The binder covers a surface of long neurotoxin LNTX-2, from Demansia vestigiata, made up of an arginine-rich loop bearing a phenylalanine, the strands beside it, and patches near both ends of the chain.

The target sequence is: RTCLKTPEVKSEPCPPGQEVCYTKAWRDRMCSFRGKVIELGCAATCPRQEPGKEITCCSTDDCNTHP

The starting design is an antibody Fv, numbered sequentially along each chain: VH: QVQLVQSGAEVKKPGSSVKVSCKASGGSFIRYVYGWVRQAPGQGLEWVGSVVPLDDDTNYARKFQGRVTITADKSSNIAYMELTSLRFEDTAVYYCARTRVYYGLSPSDRKDSDSVVWGQGTTVTVSS VL: QSALTQPPSASGSPGQSVTISCTGTYNNIGDHNSVSWYQQHAGKVPKLMIFEVSKRPSGVPDRFSGSKSGNTASLTVSGLQAEDEADYYCSSLDIKIDDLVFGGGTKLTVL

In silico complex, binder last:
């Protein structure tokens, strides 16, 4: 499996057993104007929902595309 | 270079609405947070709210909740702020401003500083 | 009243240092590091001088510095120059109301 990974936002091989690509998005407390933060990576299972974070998952190579 | 150009000054009556535009040129429109800040005559800065065109995520200051709508038109690269039920105290210069969407785990690891690009401001005068 | 308290004015002579305070609460200054400082010359748009309490954007001179202690943030302008004469505003995220809040501003005069 390959997924896009932050911070470079490029395709990278996932560790064995990590077949899920994810996107996490949230507003950071530290940024001026409540800046948006995007994290991309690999996981074994779709990460659990967290308060204040939007999490989406997919299961094909590099499917966690970002415009 | 990204440039933010706002619509012209408006004179409005109490109870009416105003919609201010903020056109972005240069760079990727969807990769920014577009915030709105106002400044009443002789007064300080006040947060109104923001939108992220990437996912239409919005934040509205409590003071304006229910009266403000902030939107983004990705096809034209324009952010909008609409304020309804105008009052005399809404008389102000309304600024749009932007900051980056960050790709990473920590603000301290960001490649660019948290710079802010400002529009020129739009004067909204509410008078009867 | 502004959610963050700043002195209405401050002054200094060329070459000196001036410190502007910004006092709030635990929920807007003490808990986290979201303080920013903006400079606004008369008739101009604001300019970000400091973010995340103490970080400078590219192009801001290192004579501008920021810090905080408890619920009070500070902007220090050293080596004061005539062009530093402006209004200065602090801002921070208030986590109780989930809003950005601003100070009332400080007019800095260079004597």
């Amino acid at each position: 499996r390959t997924c896009l990974k932050t911070p470079e936002v490029k395709s990278e091989p996932c560790p064995p057993g990590q077949e899920v690509c994810y996107t996490k998005a949230w507003r950071d407390r530290m940024c001026s104007f409540r800046g948006k933060v995007i994290e991309l990576g690999c996981a074994a299972t779709c990460p659990r929902q967290e308060p204040g974070k939007e999490i989406t998952c997919c299961s094909t190579d590099d499917c966690n595309t970002h415009p | 270079q990204v440039q933010l150009v706002q619509s012209g000054a408006e004179v409005k009556k109490p109870g009416s609405s105003v919609k201010v535009s903020c056109k972005a040129s240069g760079g990727s429109f969807i990769r920014y947070v577009y915030g709105w800040v106002r400044q009443a005559p002789g007064q300080g800065l006040e947060w109104v709210g923001s939108v992220v065109p990437l996912d239409d995520d919005t934040n509205y200051a409590r003071k304006f909740q229910g009266r403000v709508t902030i939107t983004a038109d990705k096809s034209s690269n324009i952010a909008y702020m609409e304020l309804t039920s105008l009052r005399f105290e809404d008389t102000a210069v309304y600024y749009c401003a932007r900051t980056r969407v960050y790709y990473g785990l920590s603000p301290s690891d960001r490649k660019d500083s948290d710079s802010v690009v400002w529009g020129q401001g739009t004067t909204v005068t509410v008078s009867s | 009243q502004s959610a963050l308290t700043q002195p209405p004015s401050a002054s200094g002579s060329p070459g000196q240092s001036v410190t502007i305070s910004c006092t709030g609460t635990y929920n807007n200054i003490g808990d986290h590091n979201s303080v920013s400082w903006y400079q606004q010359h008369a008739g101009k748009v604001p300019k970000l001088m400091i973010f995340e309490v103490s970080k400078r954007p590219s192009g801001v001179p290192d004579r501008f510095s920021g810090s905080k202690s408890g619920n009070t943030a500070s902007l220090t302008v050293s080596g004061l120059q005539a062009e530093d004469e402006a209004d200065y505003y602090c801002s921070s995220l208030d986590i109780k109301i989930d809003d950005l809040v601003f100070g009332g501003g400080t007019k800095l005069t260079v004597l």

All structures and binding outcomes here are computed estimates, and none has been measured. Each candidate is built from, and compared with, the working design, the best found up to that point.

With isoleucine in place of heavy-chain Asp57 and histidine in place of light-chain Ser36, the first candidate is modelled as a far weaker binder. The aspartate forms salt bridges with target Arg27 and Lys36, which isoleucine cannot, and the serine hydrogen-bonds to target Ser32. No reliable pose emerges, so lost charge pairing is only a plausible cause.

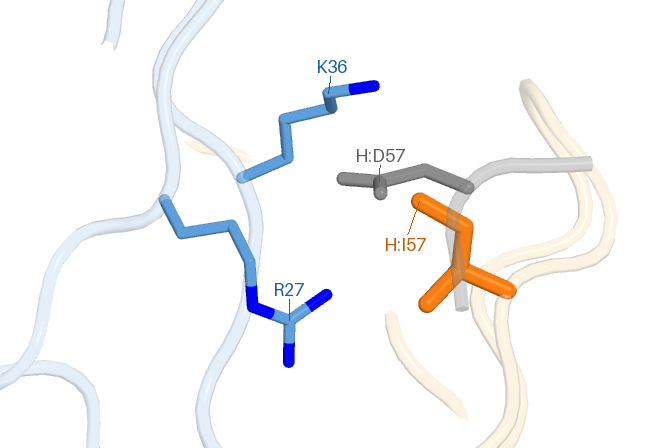
Isoleucine (orange) in place of heavy-chain Asp57 (gray), with target Arg27 and Lys36 (blue). Here and below, any dashes link polar atoms that lie close in one sampled model; the text counts only contacts that most of the models share.

When threonine in place of heavy-chain Val101 and leucine in place of heavy-chain Pro107 are set against the working design, the predicted advantage stays with the working design. In CDR-H3, threonine keeps valine's contact with target Lys36 but loses Ile38, while leucine meets target Met30 instead of Asp28. Hydrogen bonds to target Arg27 also rearrange, so the cost may be distributed.

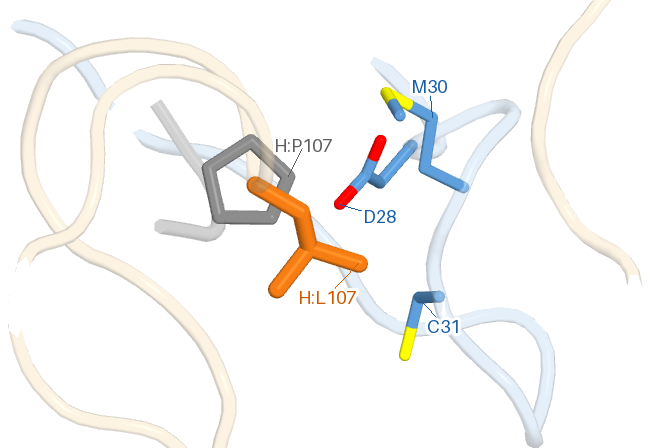
Leucine in place of heavy-chain Pro107, with target Asp28, Met30 and Cys31.

A candidate with serine in place of heavy-chain Ile30 and proline in place of heavy-chain Arg110 behaves in prediction as a compromised binder. The isoleucine has no steady target contact, whereas the arginine pairs with target Asp28. Proline removes that charge and may distort CDR-H3, although the new pose is uncertain.

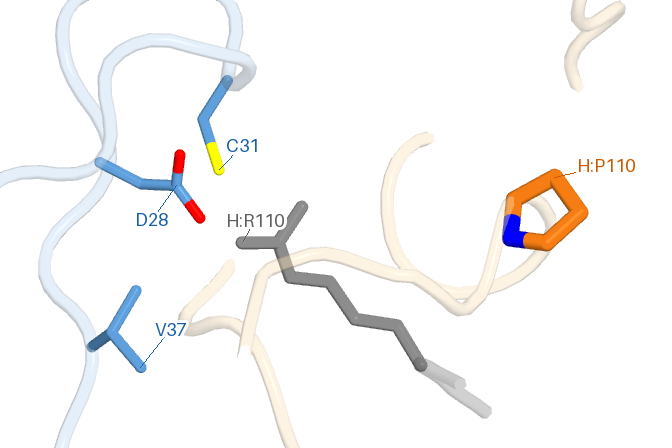
Proline in place of heavy-chain Arg110, overlaid on the earlier pose, with target Asp28, Cys31 and Val37.

Aspartate in place of heavy-chain Thr58 and isoleucine in place of light-chain Leu93 produce essentially no net change in predicted binding, and are not retained. Heavy-chain position 58 still only grazes target Arg27, and isoleucine, similar in size to leucine, preserves the packing against target Arg29 and Arg34. Other light-chain contacts with target Arg29 and Phe33 lapse without evident cost.

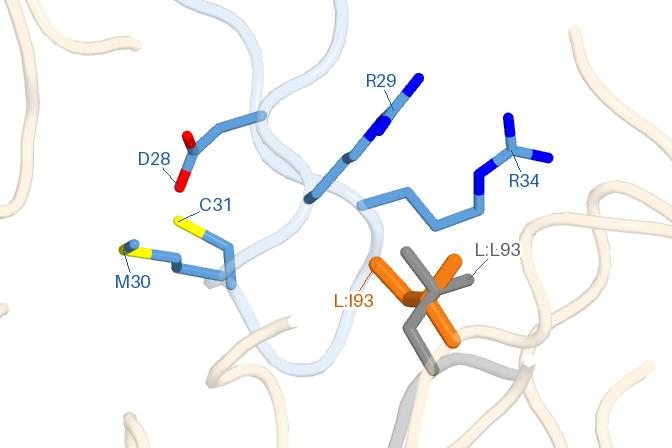
Isoleucine in place of light-chain Leu93, with target Arg29, Arg34 and neighbours.

With glutamate in place of heavy-chain Asp57 and asparagine in place of light-chain Asp31, interaction is expected to be strongly disfavoured. Glutamate keeps the charge facing target Arg27 and Lys36 but is longer, while asparagine gives up the charge that pairs with target Arg29. Either could matter, as the complex cannot be placed confidently.

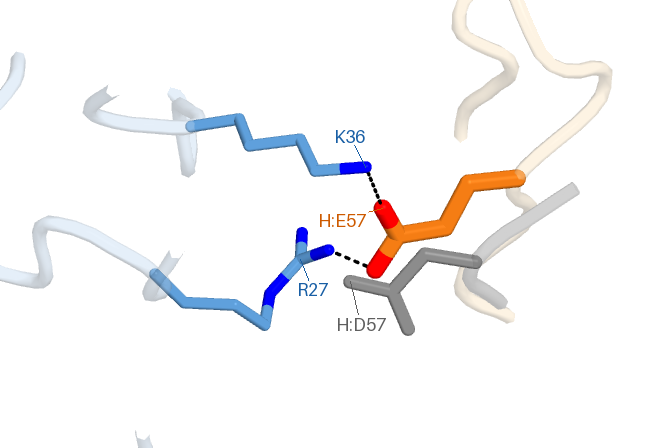
Glutamate in place of heavy-chain Asp57, with target Arg27 and Lys36.

Modelled with valine in place of heavy-chain Gly35 and glutamine in place of heavy-chain Asp57, the next candidate seems a far weaker binder. Its pose is unresolved, but valine may crowd target Phe33, which the glycine just reaches, and neutral glutamine cannot sustain the salt bridges to target Arg27 and Lys36.

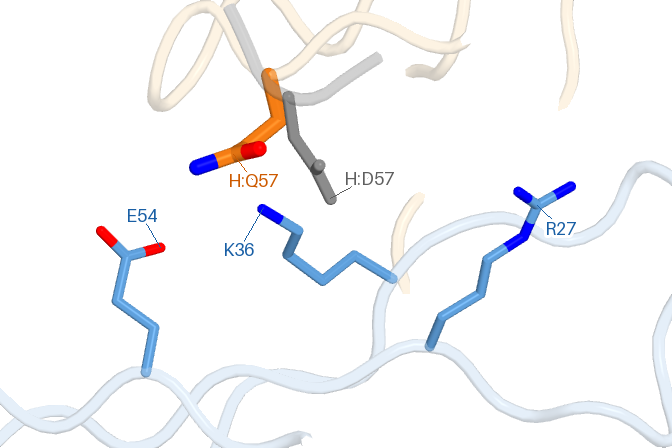
Glutamine in place of heavy-chain Asp57, with target Arg27, Lys36 and Glu54.

Asparagine in place of both heavy-chain Arg31 and light-chain His32 gives the predicted advantage to the candidate, which becomes the working design. The arginine's hydrogen bond to the backbone of target Pro67 disappears, light-chain position 32 still only brushes target Arg29, and heavy-chain Val33 gains contact with target Lys36. These contacts explain little, though shedding positive charge near a basic surface may help.

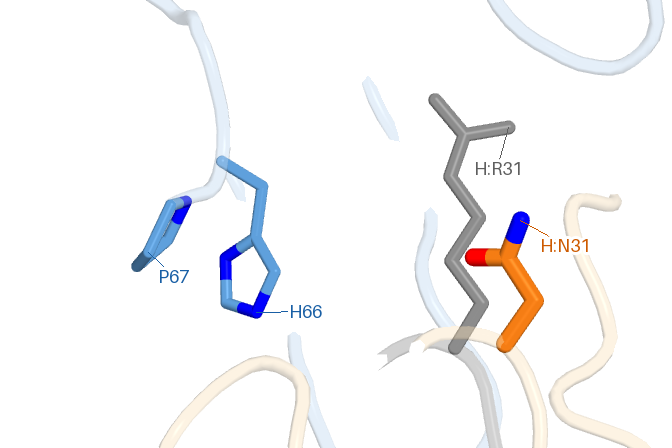
Asparagine in place of heavy-chain Arg31, with target His66 and Pro67.

Carrying leucine in place of heavy-chain Thr99 and aspartate in place of light-chain Asn28, a candidate behaves in the model as a severely compromised binder. Threonine lightly touches target Phe33 and Gly35, whereas leucine presses against Cys31 and Phe33, and heavy-chain Leu105 loses target Glu39. Light-chain position 28 makes no steady contact either way. The added bulk may overfill the space around the target loop.

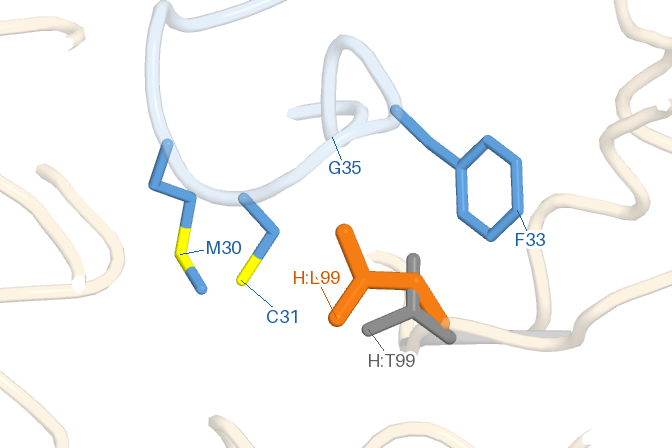
Leucine in place of heavy-chain Thr99, with target Met30, Cys31, Phe33 and Gly35.

Introduced together, tyrosine in place of heavy-chain Asp57, Arg100 and Val116 and leucine in place of heavy-chain Ala97 produce a large loss in predicted binding. The aspartate's salt bridges are forfeited, while the arginine has only marginal contact with target Gly35 and Lys36. The alanine and valine line the pocket for target Phe33, which larger residues could obstruct, but no dependable pose is available to check this.

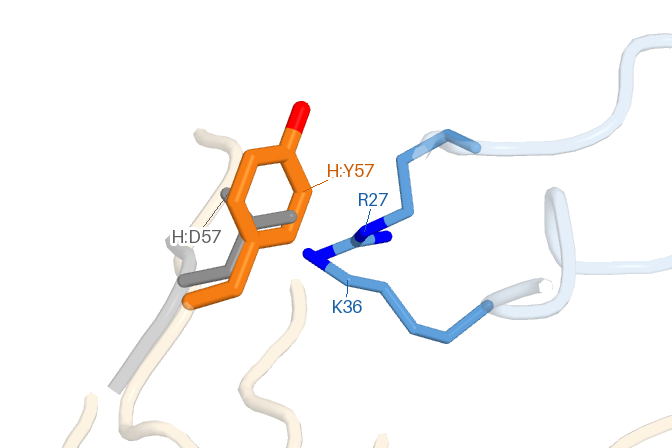
Tyrosine in place of heavy-chain Asp57, overlaid on the earlier pose, with target Arg27 and Lys36.

With lysine in place of heavy-chain Val101 and tryptophan in place of light-chain Leu93, interaction is predicted to be strongly disfavoured. The valine rests against target Lys36, and the leucine against target Arg29 and Arg34. The new arrangement is uncertain, but repulsion between lysines and crowding by tryptophan are both plausible.

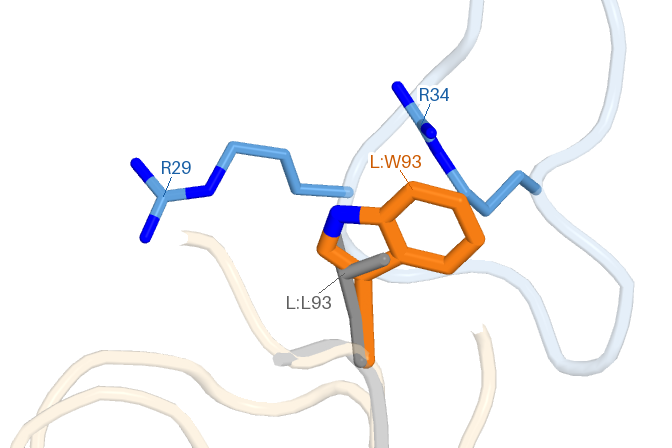
Tryptophan in place of light-chain Leu93, overlaid on the earlier pose, with target Arg29 and Arg34.

The candidate with tyrosine in place of heavy-chain Leu54 and alanine in place of light-chain Ile95 is modelled as a stronger binder, and both changes are carried forward. Tyrosine keeps leucine's contacts with target Ile38 and His66, perhaps offering them a broader surface, while alanine gives up a glancing contact with target Arg29. Elsewhere, heavy-chain Ile30 now meets target His66, and heavy-chain Asp114 hydrogen-bonds to target Ser32.

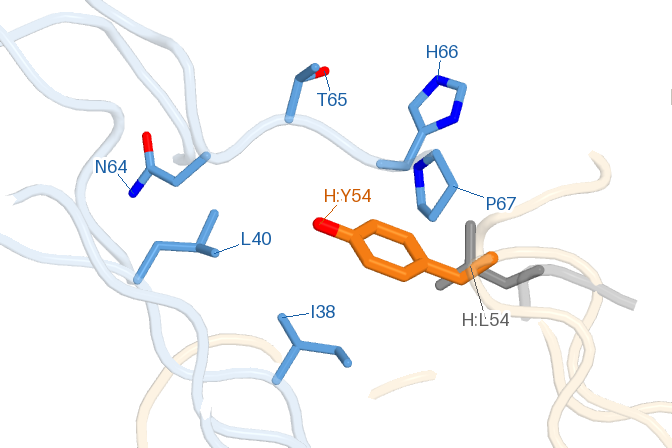
Tyrosine in place of heavy-chain Leu54, with target Ile38, His66 and neighbours.

Against methionine in place of heavy-chain Tyr102 and lysine in place of light-chain Asp31, the working design holds a large predicted advantage. The tyrosine lies on target Cys31 and Val37 while its backbone pairs with target Lys36 and Ile38. Flexible methionine may support this pairing poorly, and lysine may repel the aspartate's partner, target Arg29, though no trustworthy pose confirms either.

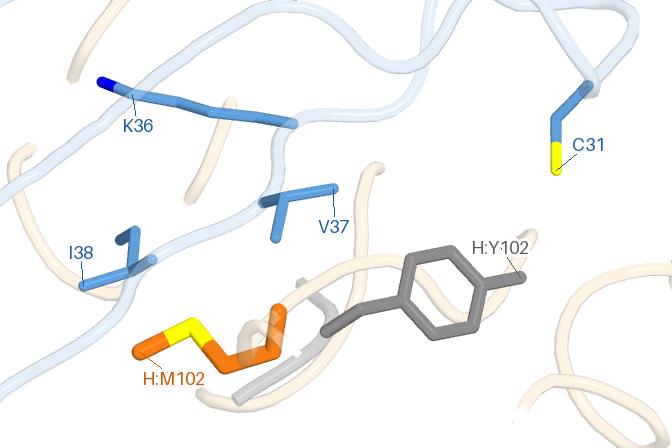
Methionine in place of heavy-chain Tyr102, with target Cys31, Lys36, Val37 and Ile38.

With leucine in place of light-chain Ser36 and threonine in place of light-chain Asp98, the candidate behaves as a much poorer binder in prediction. Leucine engages target Ser32 more fully than serine does, but threonine offers target Arg34 a backbone hydrogen bond instead of a salt bridge. Nonpolar packing against a polar residue probably compensates poorly for the lost charge.

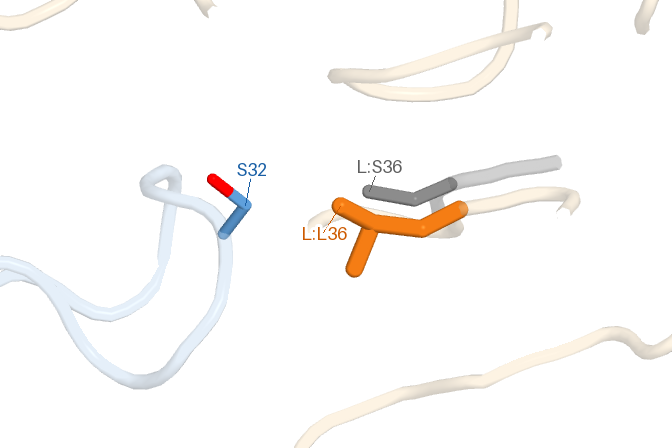
Leucine in place of light-chain Ser36, with target Ser32.

Threonine in place of heavy-chain Tyr54 and tryptophan in place of light-chain Ser34 produce a steep loss in computed binding. Threonine has less surface for target Ile38 and His66, and tryptophan may not fit where serine hydrogen-bonds to the backbone of target Met30. Without a settled pose, both explanations remain tentative.

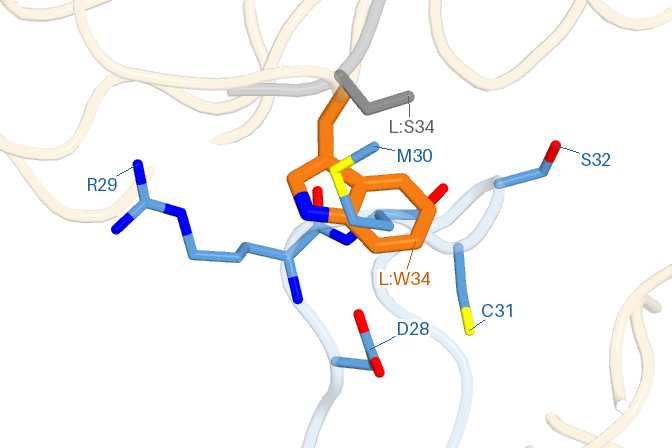
Tryptophan in place of light-chain Ser34, overlaid on the earlier pose, with target Asp28 through Ser32.

With serine in place of both heavy-chain Val51 and light-chain Phe51, methionine in place of light-chain Glu52 and isoleucine in place of light-chain Ala95, interaction is predicted to be favoured, and all are kept. Methionine, like glutamate, lies against target Met30 and may suit that nonpolar side chain better. Heavy-chain position 51 still lacks steady contact, light-chain position 51 still skims target Ser32, and the restored isoleucine grazes target Arg29. The heavy chain gains packing against target Ser32, Lys36 and Val37, while hydrogen bonds to target Arg27 and Arg29 are lost. No single change can be credited.

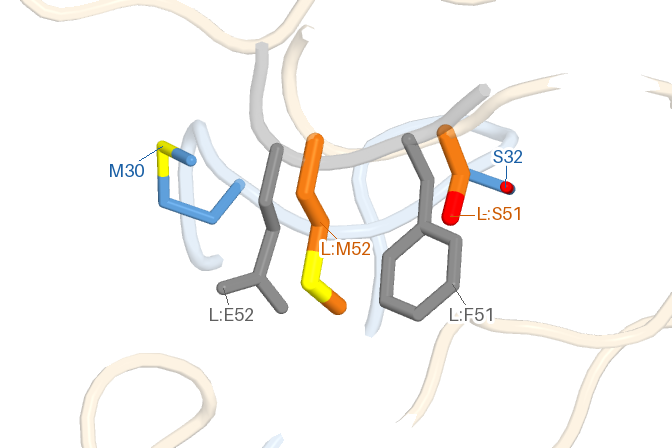
Methionine in place of light-chain Glu52 and serine in place of light-chain Phe51, with target Met30 and Ser32.

This candidate is the best overall and is predicted to bind far better than the starting design. Its sequence is: VH: QVQLVQSGAEVKKPGSSVKVSCKASGGSFINYVYGWVRQAPGQGLEWVGSSVPYDDDTNYARKFQGRVTITADKSSNIAYMELTSLRFEDTAVYYCARTRVYYGLSPSDRKDSDSVVWGQGTTVTVSS VL: QSALTQPPSASGSPGQSVTISCTGTYNNIGDNNSVSWYQQHAGKVPKLMISMVSKRPSGVPDRFSGSKSGNTASLTVSGLQAEDEADYYCSSLDIKIDDLVFGGGTKLTVL

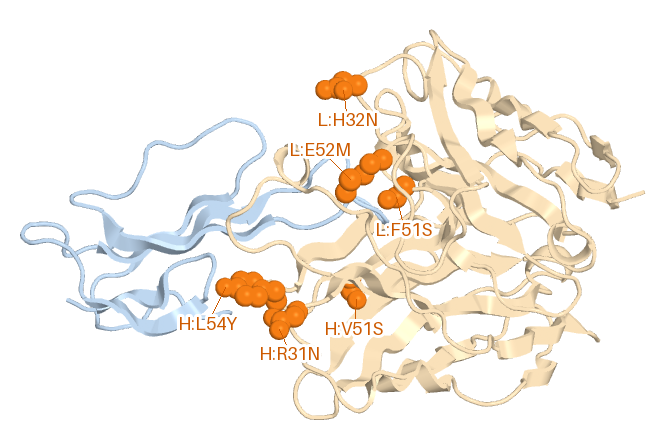
The final complex, with the target pale blue, the binder pale orange and side chains that differ from the start as orange spheres.

The predictions favour a binder that meets this target's positive charges with aspartates: heavy-chain Asp55 and Asp57 at target Lys36, the latter also at target Arg27, and light-chain Asp31 and Asp98 at target Arg29 and Arg34. Target Phe33 is best accommodated by compact heavy-chain Gly35, Ala97, Thr99 and Val116, alongside heavy-chain Trp47 and light-chain Leu100. Heavy-chain Tyr102 and Gly104 supply backbone pairing with the target strand. The preferred combination also places aromatic heavy-chain Tyr54 against target Ile38 and His66, and small light-chain Ser34 and nonpolar Met52 beside target Met30. Although changes are assessed only in groups, the predictions argue against replacing heavy-chain Asp57, even with glutamate, adding positive charge near the target's basic residues, or enlarging the side chains that enclose its loop.